The surface this binder covers is helical, a mix of aliphatic and aromatic side chains with asparagines, glutamates and lysines. It belongs to a Clostridium protein containing a phage integrase N-terminal SAM-like domain, and the binder is a 126-residue nanobody.

Target, possibly one domain of the protein: MSELRNKMKMYMELKGYSSITIKYYLRNISNFAKFYNKSPQLLGEKEINGYLYYCITEKQLTERSVNIIYSTLKLLYTKILM

Starting nanobody: QVQLQESGGGLVQAGGSLTLSCAVSGLTFSNFNMGWFRQAPGKEREFVAAIRASDGSTYYTDSVKGRFTISRDNAKNTVFLQMNSLKPEDTAVYYCAANFSLFRRISGDPDIYVYWGQGTQVTVSS

Folding the sequences together gives this model.
């Protein structure tokens, strides 16, 4: 997590994200990893969809909150982990 | 509350046409790949068509290529399936489904679709 966290943070700083946005994105990654008790490197599309579904149905998060979590995971998997 | 509501099913003669619609609410439509699946009595649910959120790319199962066209209207939060040259083997309940548009791959695997409609019956008589 600390290596992945640092890569994500550095990428977001270089792209000009606000410190507040970076804080939320890093928290979202941590919560995702904790949900499955695995590094995100070991997780895939089914786990991502399942987590987002859990956020909607069990946590009853708003559409706005879920969209932020979705944006976090999209950035992580398409730019950091590939 | 997310809802996917299919409409446009019915009874049609072989060779005829139908347009299915799926109205989507309770989600940010532009973040979702949309798909159509169908299930005939006694058979497993099968993939029909899908359309990608990001670039509108379409994918079809071989048995419907050239006859069916999937499209989406992001302004109306609606996905469509235009079905032409219908055959009796197209008879099924048709389901609209949604998947988060996170990965580039669009998939016919029903296990990755997180939201499903209730289905609409299409019956093609000979």
């Amino acid at each position: 997590m600390s290596e992945l966290r640092n890569k994500m943070k550095m990428y977001m700083e270089l792209k000009g994200y606000s410190s507040i946005t970076i804080k939320y994105y890093l928290r979202n990654i941590s919560n995702f990893a904790k949900f499955y008790n695995k590094s995100p490197q070991l997780l895939g599309e089914k786990e991502i969809n399942g987590y987002l579904y859990y956020c909607i149905t069990e946590k009853q998060l708003t559409e706005r909150s879920v969209n932020i979590i979705y944006s976090t995971l999209k950035l992580l998997y398409t730019k950091i982990l590939m | 509350q997310v809802q996917l509501q299919e409409s446009g099913g019915g009874l049609v003669q072989a060779g005829g046409s139908l347009t299915l619609s799926c109205a989507v609410s309770g989600l940010t439509f532009s973040n979702f790949n949309m798909g159509w699946f169908r299930q005939a009595p006694g058979k497993e649910r099968e993939f029909v068509a899908a359309i990608r959120a990001s670039d509108g790319s379409t994918y079809y199962t071989d048995s419907v290529k050239g006859r069916f066209t999937i499209s989406r209207d992001n302004a109306k939060n609606t996905v469509f399936l235009q079905m032409n040259s219908l055959k009796p083997e197209d008879t099924a309940v048709y389901y609209c489904a949604a998947n988060f548009s996170l990965f580039r791959r669009i998939s016919g695997d029903p296990d990755i679709y997180v939201y499903w409609g209730q289905g609409t019956q299409v019956t093609v008589s000979s």

Nothing here is measured; structures and outcomes alike are computed predictions. Numbering runs sequentially along each chain, without an antibody scheme.

The nanobody begins with most of its contacts in the CDR3 loop and the rest in CDR1. Each trial mutates the reference, the best design so far, and carries forward only if it improves on it.

## Trial 1: N31V

Does the modelled binder attach better after N31V? Prediction: no, it attaches less well.

In CDR1, N31 rests against target Y70. With valine, the binder has no reliable placement, so a poor fit for the branched, nonpolar side chain is only an inference.

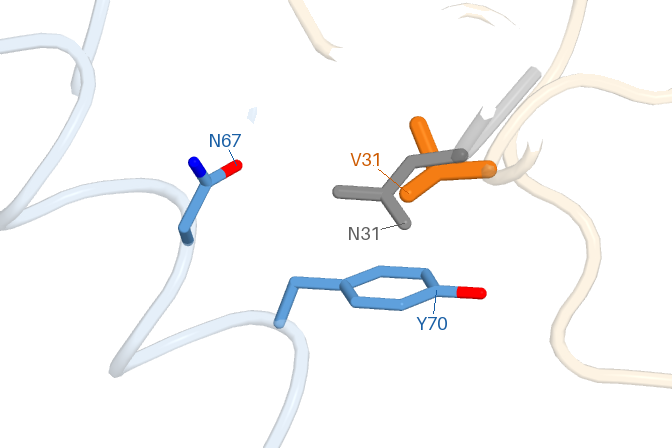
N31V near target N67 and Y70, with the old side chain gray, the new one orange and target residues blue. Here and below, any dashes link polar atoms that lie close in one sampled model; the discussion ignores those that don't recur across predictions.

## Trial 2: F100H+D109S

Should F100H+D109S bind more tightly than the reference? Prediction: no, less tightly.

In CDR3, F100 lies against target L52, I56 and Y70, while D109 forms a salt bridge with target K46. The variant's position is uncertain. Polar histidine may suit that greasy patch poorly, and serine removes a charge.

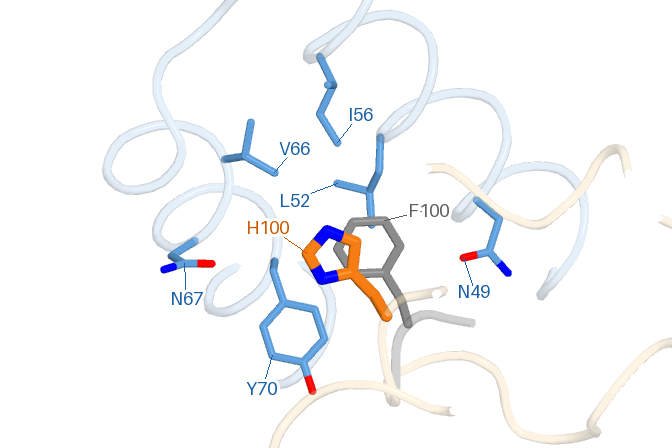
F100H among target L52, I56 and Y70.

## Trial 3: L27K+D109W

Is L27K+D109W expected to strengthen binding? Prediction: no, binding weakens.

CDR1's L27 only grazes target E63. Lysine could in principle pair with that glutamate, but tryptophan cannot keep D109's salt bridge to target K46, and no dependable complex emerges.

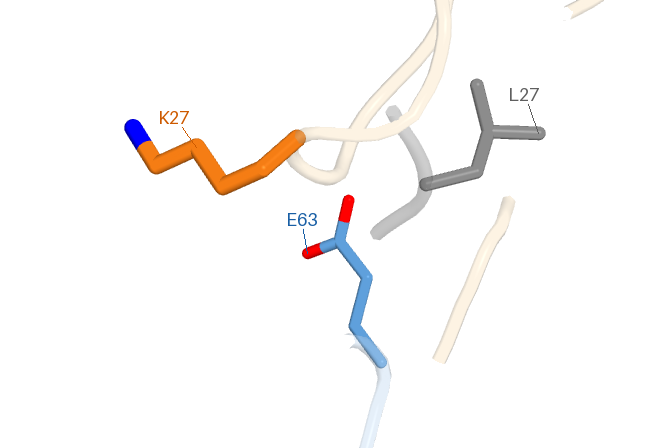
L27K near target E63, overlaid on the reference's pose.

## Trial 4: N99Y+D111W+V114Y

How would binding shift with N99Y+D111W+V114Y? Prediction: it would likely weaken.

In CDR3, N99 brushes target E45 and N49, D111 pairs with target K46, and V114 meets target N49 and Y53. Three added aromatics may crowd the loop, though the variant's contacts remain unresolved.

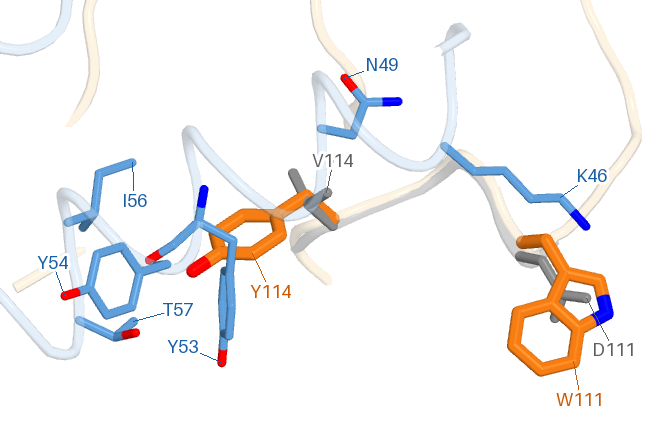
D111W+V114Y near target K46, N49 and Y53, overlaid on the reference's pose.

## Trial 5: N99A+D109S+D111S

Tighter or looser in the model after N99A+D109S+D111S? Prediction: looser.

Alanine trims the binder's lightly engaged N99, and the serines remove both acidic partners of target K46. Lost charge attraction is a plausible cause, but there is no trustworthy arrangement to inspect.

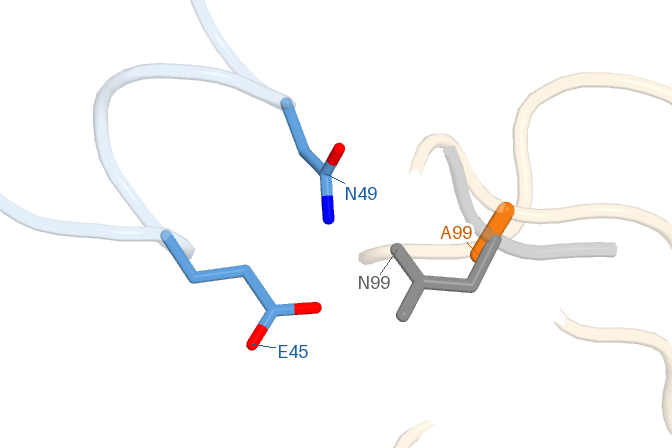
N99A beside target E45 and N49.

## Trial 6: L102M

Should the binder attach better after L102M? Prediction: yes, far better.

At this CDR3 position, methionine touches the same target residues as leucine: I48, Y70, L73 and K74. Binder F103 loses contact with target G44. These contacts do not explain the gain, though a flexible, unbranched chain may settle more comfortably here. The L102M variant becomes the reference.

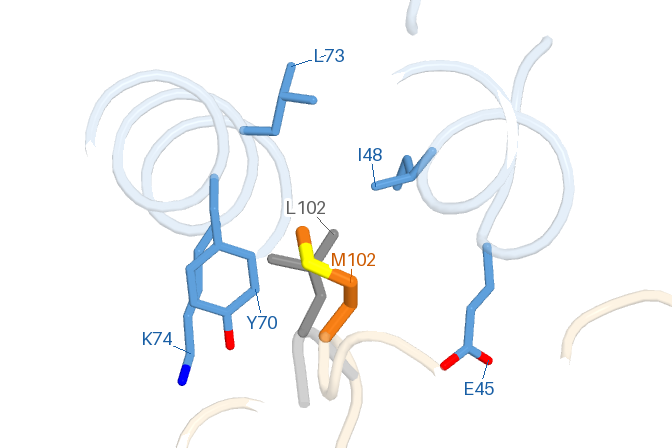
L102M among target I48, Y70, L73 and K74.

## Trial 7: S101D

Is S101D expected to bind more tightly than the reference? Prediction: no, less tightly.

Either residue makes a backbone hydrogen bond to target Y70, and binder D109 even regains a salt bridge with target K46. The contacts leave the decline unexplained; perhaps a charge is costly between the hydrophobic residues of CDR3.

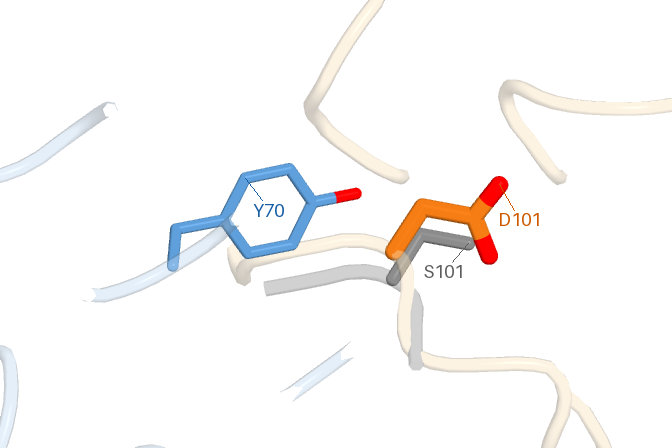
S101D beside target Y70.

## Trial 8: F100N+M102Y+V114M

Does F100N+M102Y+V114M bring stronger computed binding? Prediction: no, binding weakens greatly.

Binder F100 now contacts target N49, L52, I56, V66 and Y70, with M102 also against Y70 and V114 against target N49 and Y53. The variant finds no convincing placement. Asparagine gives up nonpolar surface and tyrosine may be too bulky, but no effect is isolated.

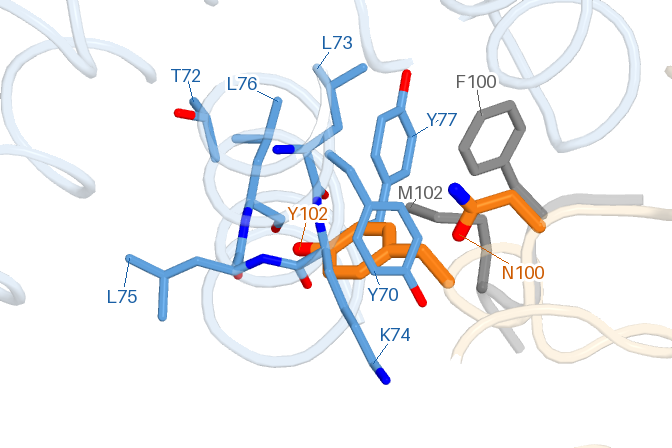
F100N+M102Y near target Y70, L73 and K74, overlaid on the reference's pose.

## Trial 9: T28K+R105G+I112V

How would binding respond to T28K+R105G+I112V? Prediction: it would likely weaken sharply.

CDR1's T28 hydrogen-bonds to target E63 and N67. In CDR3, I112 leans on target K46, while R105 has no lasting partner. Replacing threonine's short hydroxyl-bearing chain may break those bonds, and glycine may loosen the loop, but the new geometry is unclear.

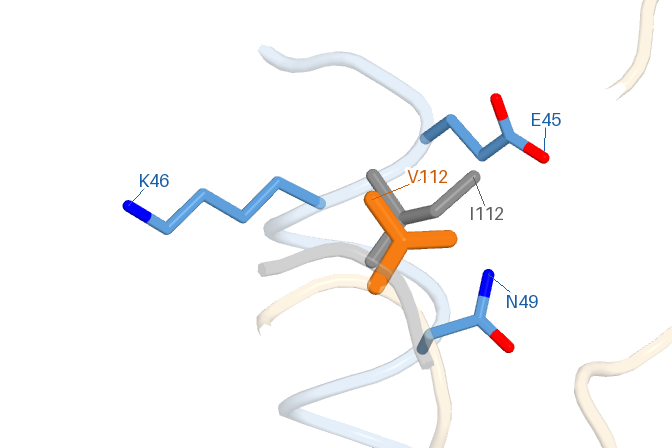
I112V near target E45, K46 and N49.

## Trial 10: M102I+I112N

Should we expect tighter or looser binding after M102I+I112N? Prediction: much looser.

Binder M102 nestles among target I48, Y70, L73 and K74, where isoleucine's early branching may fit badly. Asparagine also removes the nonpolar surface that I112 offers target K46. Without a settled complex, both explanations stay tentative.

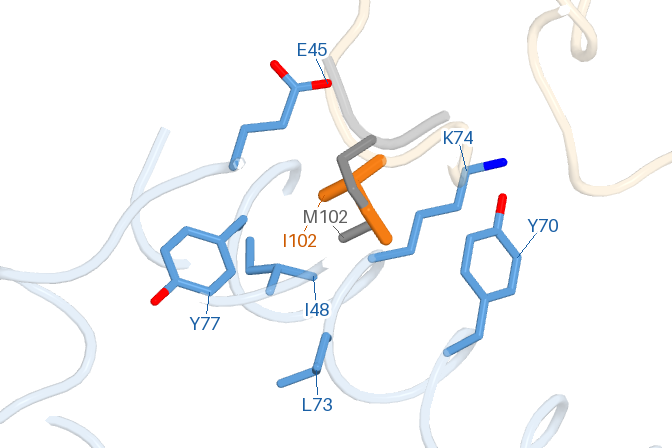
M102I among target I48, Y70, L73 and K74.

## Trial 11: N99V+G108I

Does the modelled binder attach better with N99V+G108I? Prediction: yes, it attaches better.

V99 skims target E45 and N49 as asparagine does, and neither residue at binder position 108 holds a target contact. Binder D111 actually loses its packing and salt bridge with target K46. The contacts offer no explanation, although the two branched residues might stiffen CDR3. Both mutations join L102M in the reference.

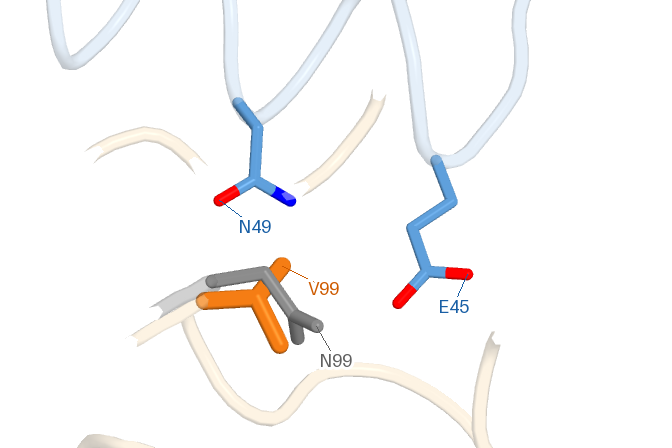
N99V beside target E45 and N49.

## Trial 12: N31F

Should N31F bind more tightly than the reference? Prediction: no, far less tightly.

Binder N31 now hydrogen-bonds to target N67 as well as touching Y70. Phenylalanine touches both but loses the bond. Together with N31V, this suggests that the site prefers a small polar side chain.

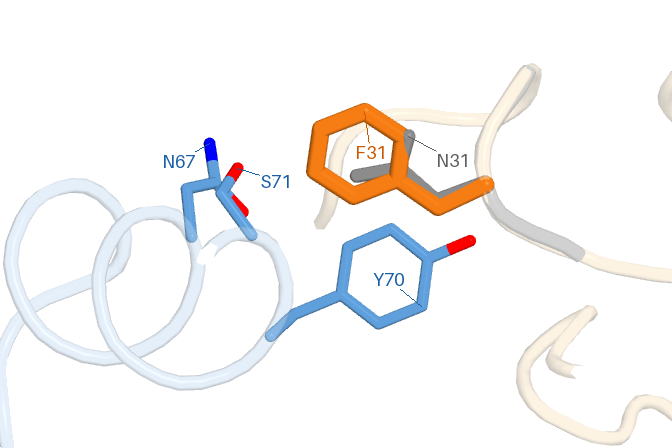
N31F beside target N67, Y70 and S71.

## Trial 13: N31F+S101D+M102L

Is stronger binding expected from N31F+S101D+M102L? Prediction: no, binding weakens greatly.

F31 again lacks the hydrogen bond to target N67, D101 keeps the backbone bond to target Y70, and L102 retains target I48 and Y70 but loses L73 and K74. Binder V99 gains packing against target N49. N31F and S101D are each unfavorable alone, so leucine need not be responsible.

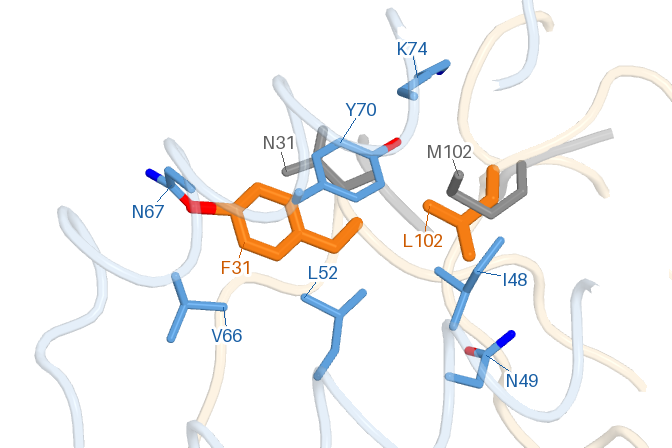
M102L and N31F with target I48, N67, Y70 and K74.

## Trial 14: N31F+M102L+V114P

How would binding shift with N31F+M102L+V114P? Prediction: it would probably weaken a great deal.

L102 keeps methionine's partners, but F31 forfeits the bond to target N67. P114 holds target Y53 while releasing N49, and binder I112 loses target E45 and K46. Given trial 12, N31F could be enough to explain this.

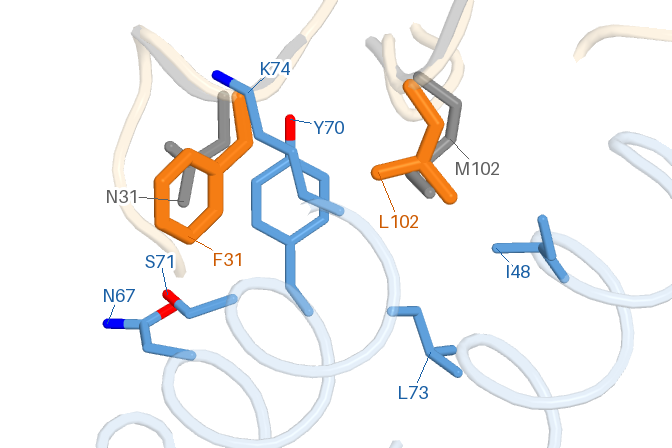
M102L and N31F with target N67, Y70, L73 and K74.

## Trial 15: F103Y+D111R+V114Y

Tighter or looser in the model after F103Y+D111R+V114Y? Prediction: far looser.

CDR3's F103 sits against target E45, I48 and Y77; tyrosine trades them all for T78, perhaps to accommodate its hydroxyl. R111 loses a faint contact with target K46. Y114 adds target G50, while binder F100 stops packing against target N49. Any of the mutations could contribute.

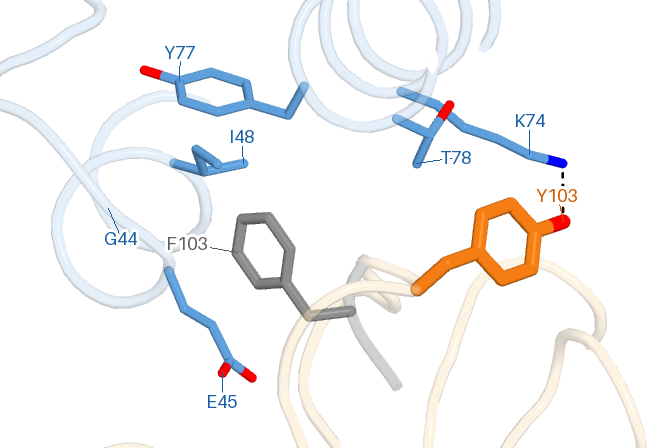
F103Y near target E45, I48, Y77 and T78.

## Trial 16: F100L+F103Y+D111E

Should the binder attach better after F100L+F103Y+D111E? Prediction: no, far less well.

Binder F100 covers target N49, L52 and Y70, and F103 covers target E45, I48 and Y77, whereas D111 hardly reaches target K46. Altering both phenylalanines seems the likelier cause, but the variant cannot be placed reliably.

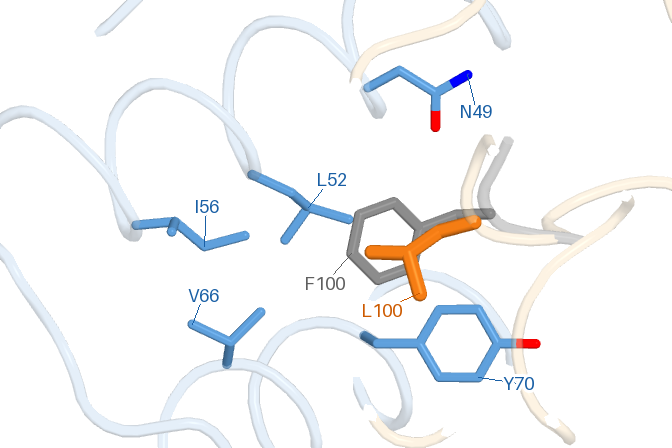
F100L among target N49, L52 and Y70.

## Trial 17: S101Y+F103N+I112W

Is S101Y+F103N+I112W expected to bind more tightly? Prediction: no, much less tightly.

Y101 keeps its backbone bond and adds target K74, W112 preserves isoleucine's contacts with target E45 and K46, and binder M102 gains E45. N103, however, loses target I48 and Y77 and scarcely reaches E45. The missing ring may outweigh the additions.

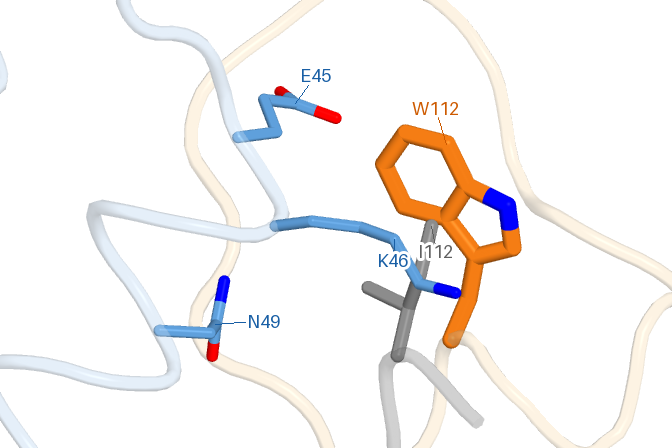
I112W beside target E45, K46 and N49.

## Trial 18: M102L+D109S+V114P

Does M102L+D109S+V114P bring stronger computed binding? Prediction: yes, stronger binding results.

L102 keeps target I48, Y70 and K74 but loses L73, and binder F103 loses target I48. Neither D109 nor S109 steadily engages the target, and P114 keeps valine's contacts with target N49 and Y53. The contacts do not account for the gain; proline might help set the loop's shape. Trial 14 shares two of these mutations, which again casts suspicion on N31F. All three carry forward.

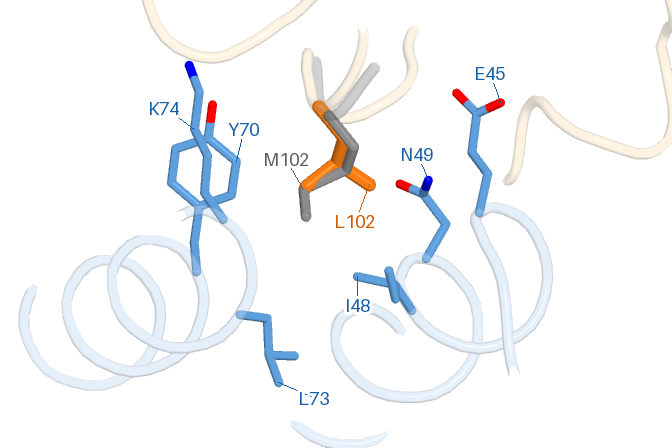
M102L among target I48, Y70, L73 and K74.

## What the predictions favor

The best design comes from trial 18 and is predicted to bind far better than the start. It carries N99V+G108I+D109S+V114P, with position 102 back to leucine.

Final nanobody: QVQLQESGGGLVQAGGSLTLSCAVSGLTFSNFNMGWFRQAPGKEREFVAAIRASDGSTYYTDSVKGRFTISRDNAKNTVFLQMNSLKPEDTAVYYCAAVFSLFRRISISPDIYPYWGQGTQVTVSS

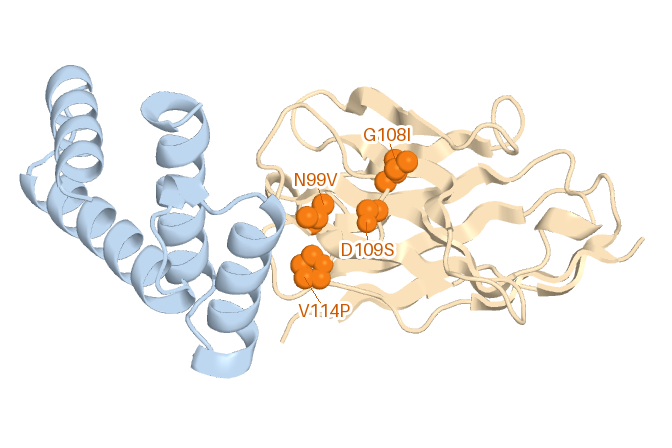
The final complex, with the target pale blue, the binder pale orange and side chains that differ from the start as orange spheres.

The predictions favor a hydrophobic CDR3 core: F100 against target L52, I56 and Y70, F103 against target E45 and Y77, and methionine or leucine at 102 against target I48, Y70 and K74. Methionine wins the only isolated comparison, although the best design has leucine. Binder I112, P114 and Y115 extend the interface over target E45, K46, N49, Y53 and I56.

Small, neutral polar residues suit the hydrogen-bonding positions: T28 for target E63 and N67, N31 for target N67, and S101 with its backbone bond to target Y70. Binder V99, I108, S109 and P114 earn support only in combinations, and the best design does without the starting salt bridges.

The predictions argue against nonpolar replacements at binder position 31 and aspartate at 101. With less certainty, because other mutations accompany them, they also disfavor isoleucine or tyrosine at 102 and replacing either core phenylalanine.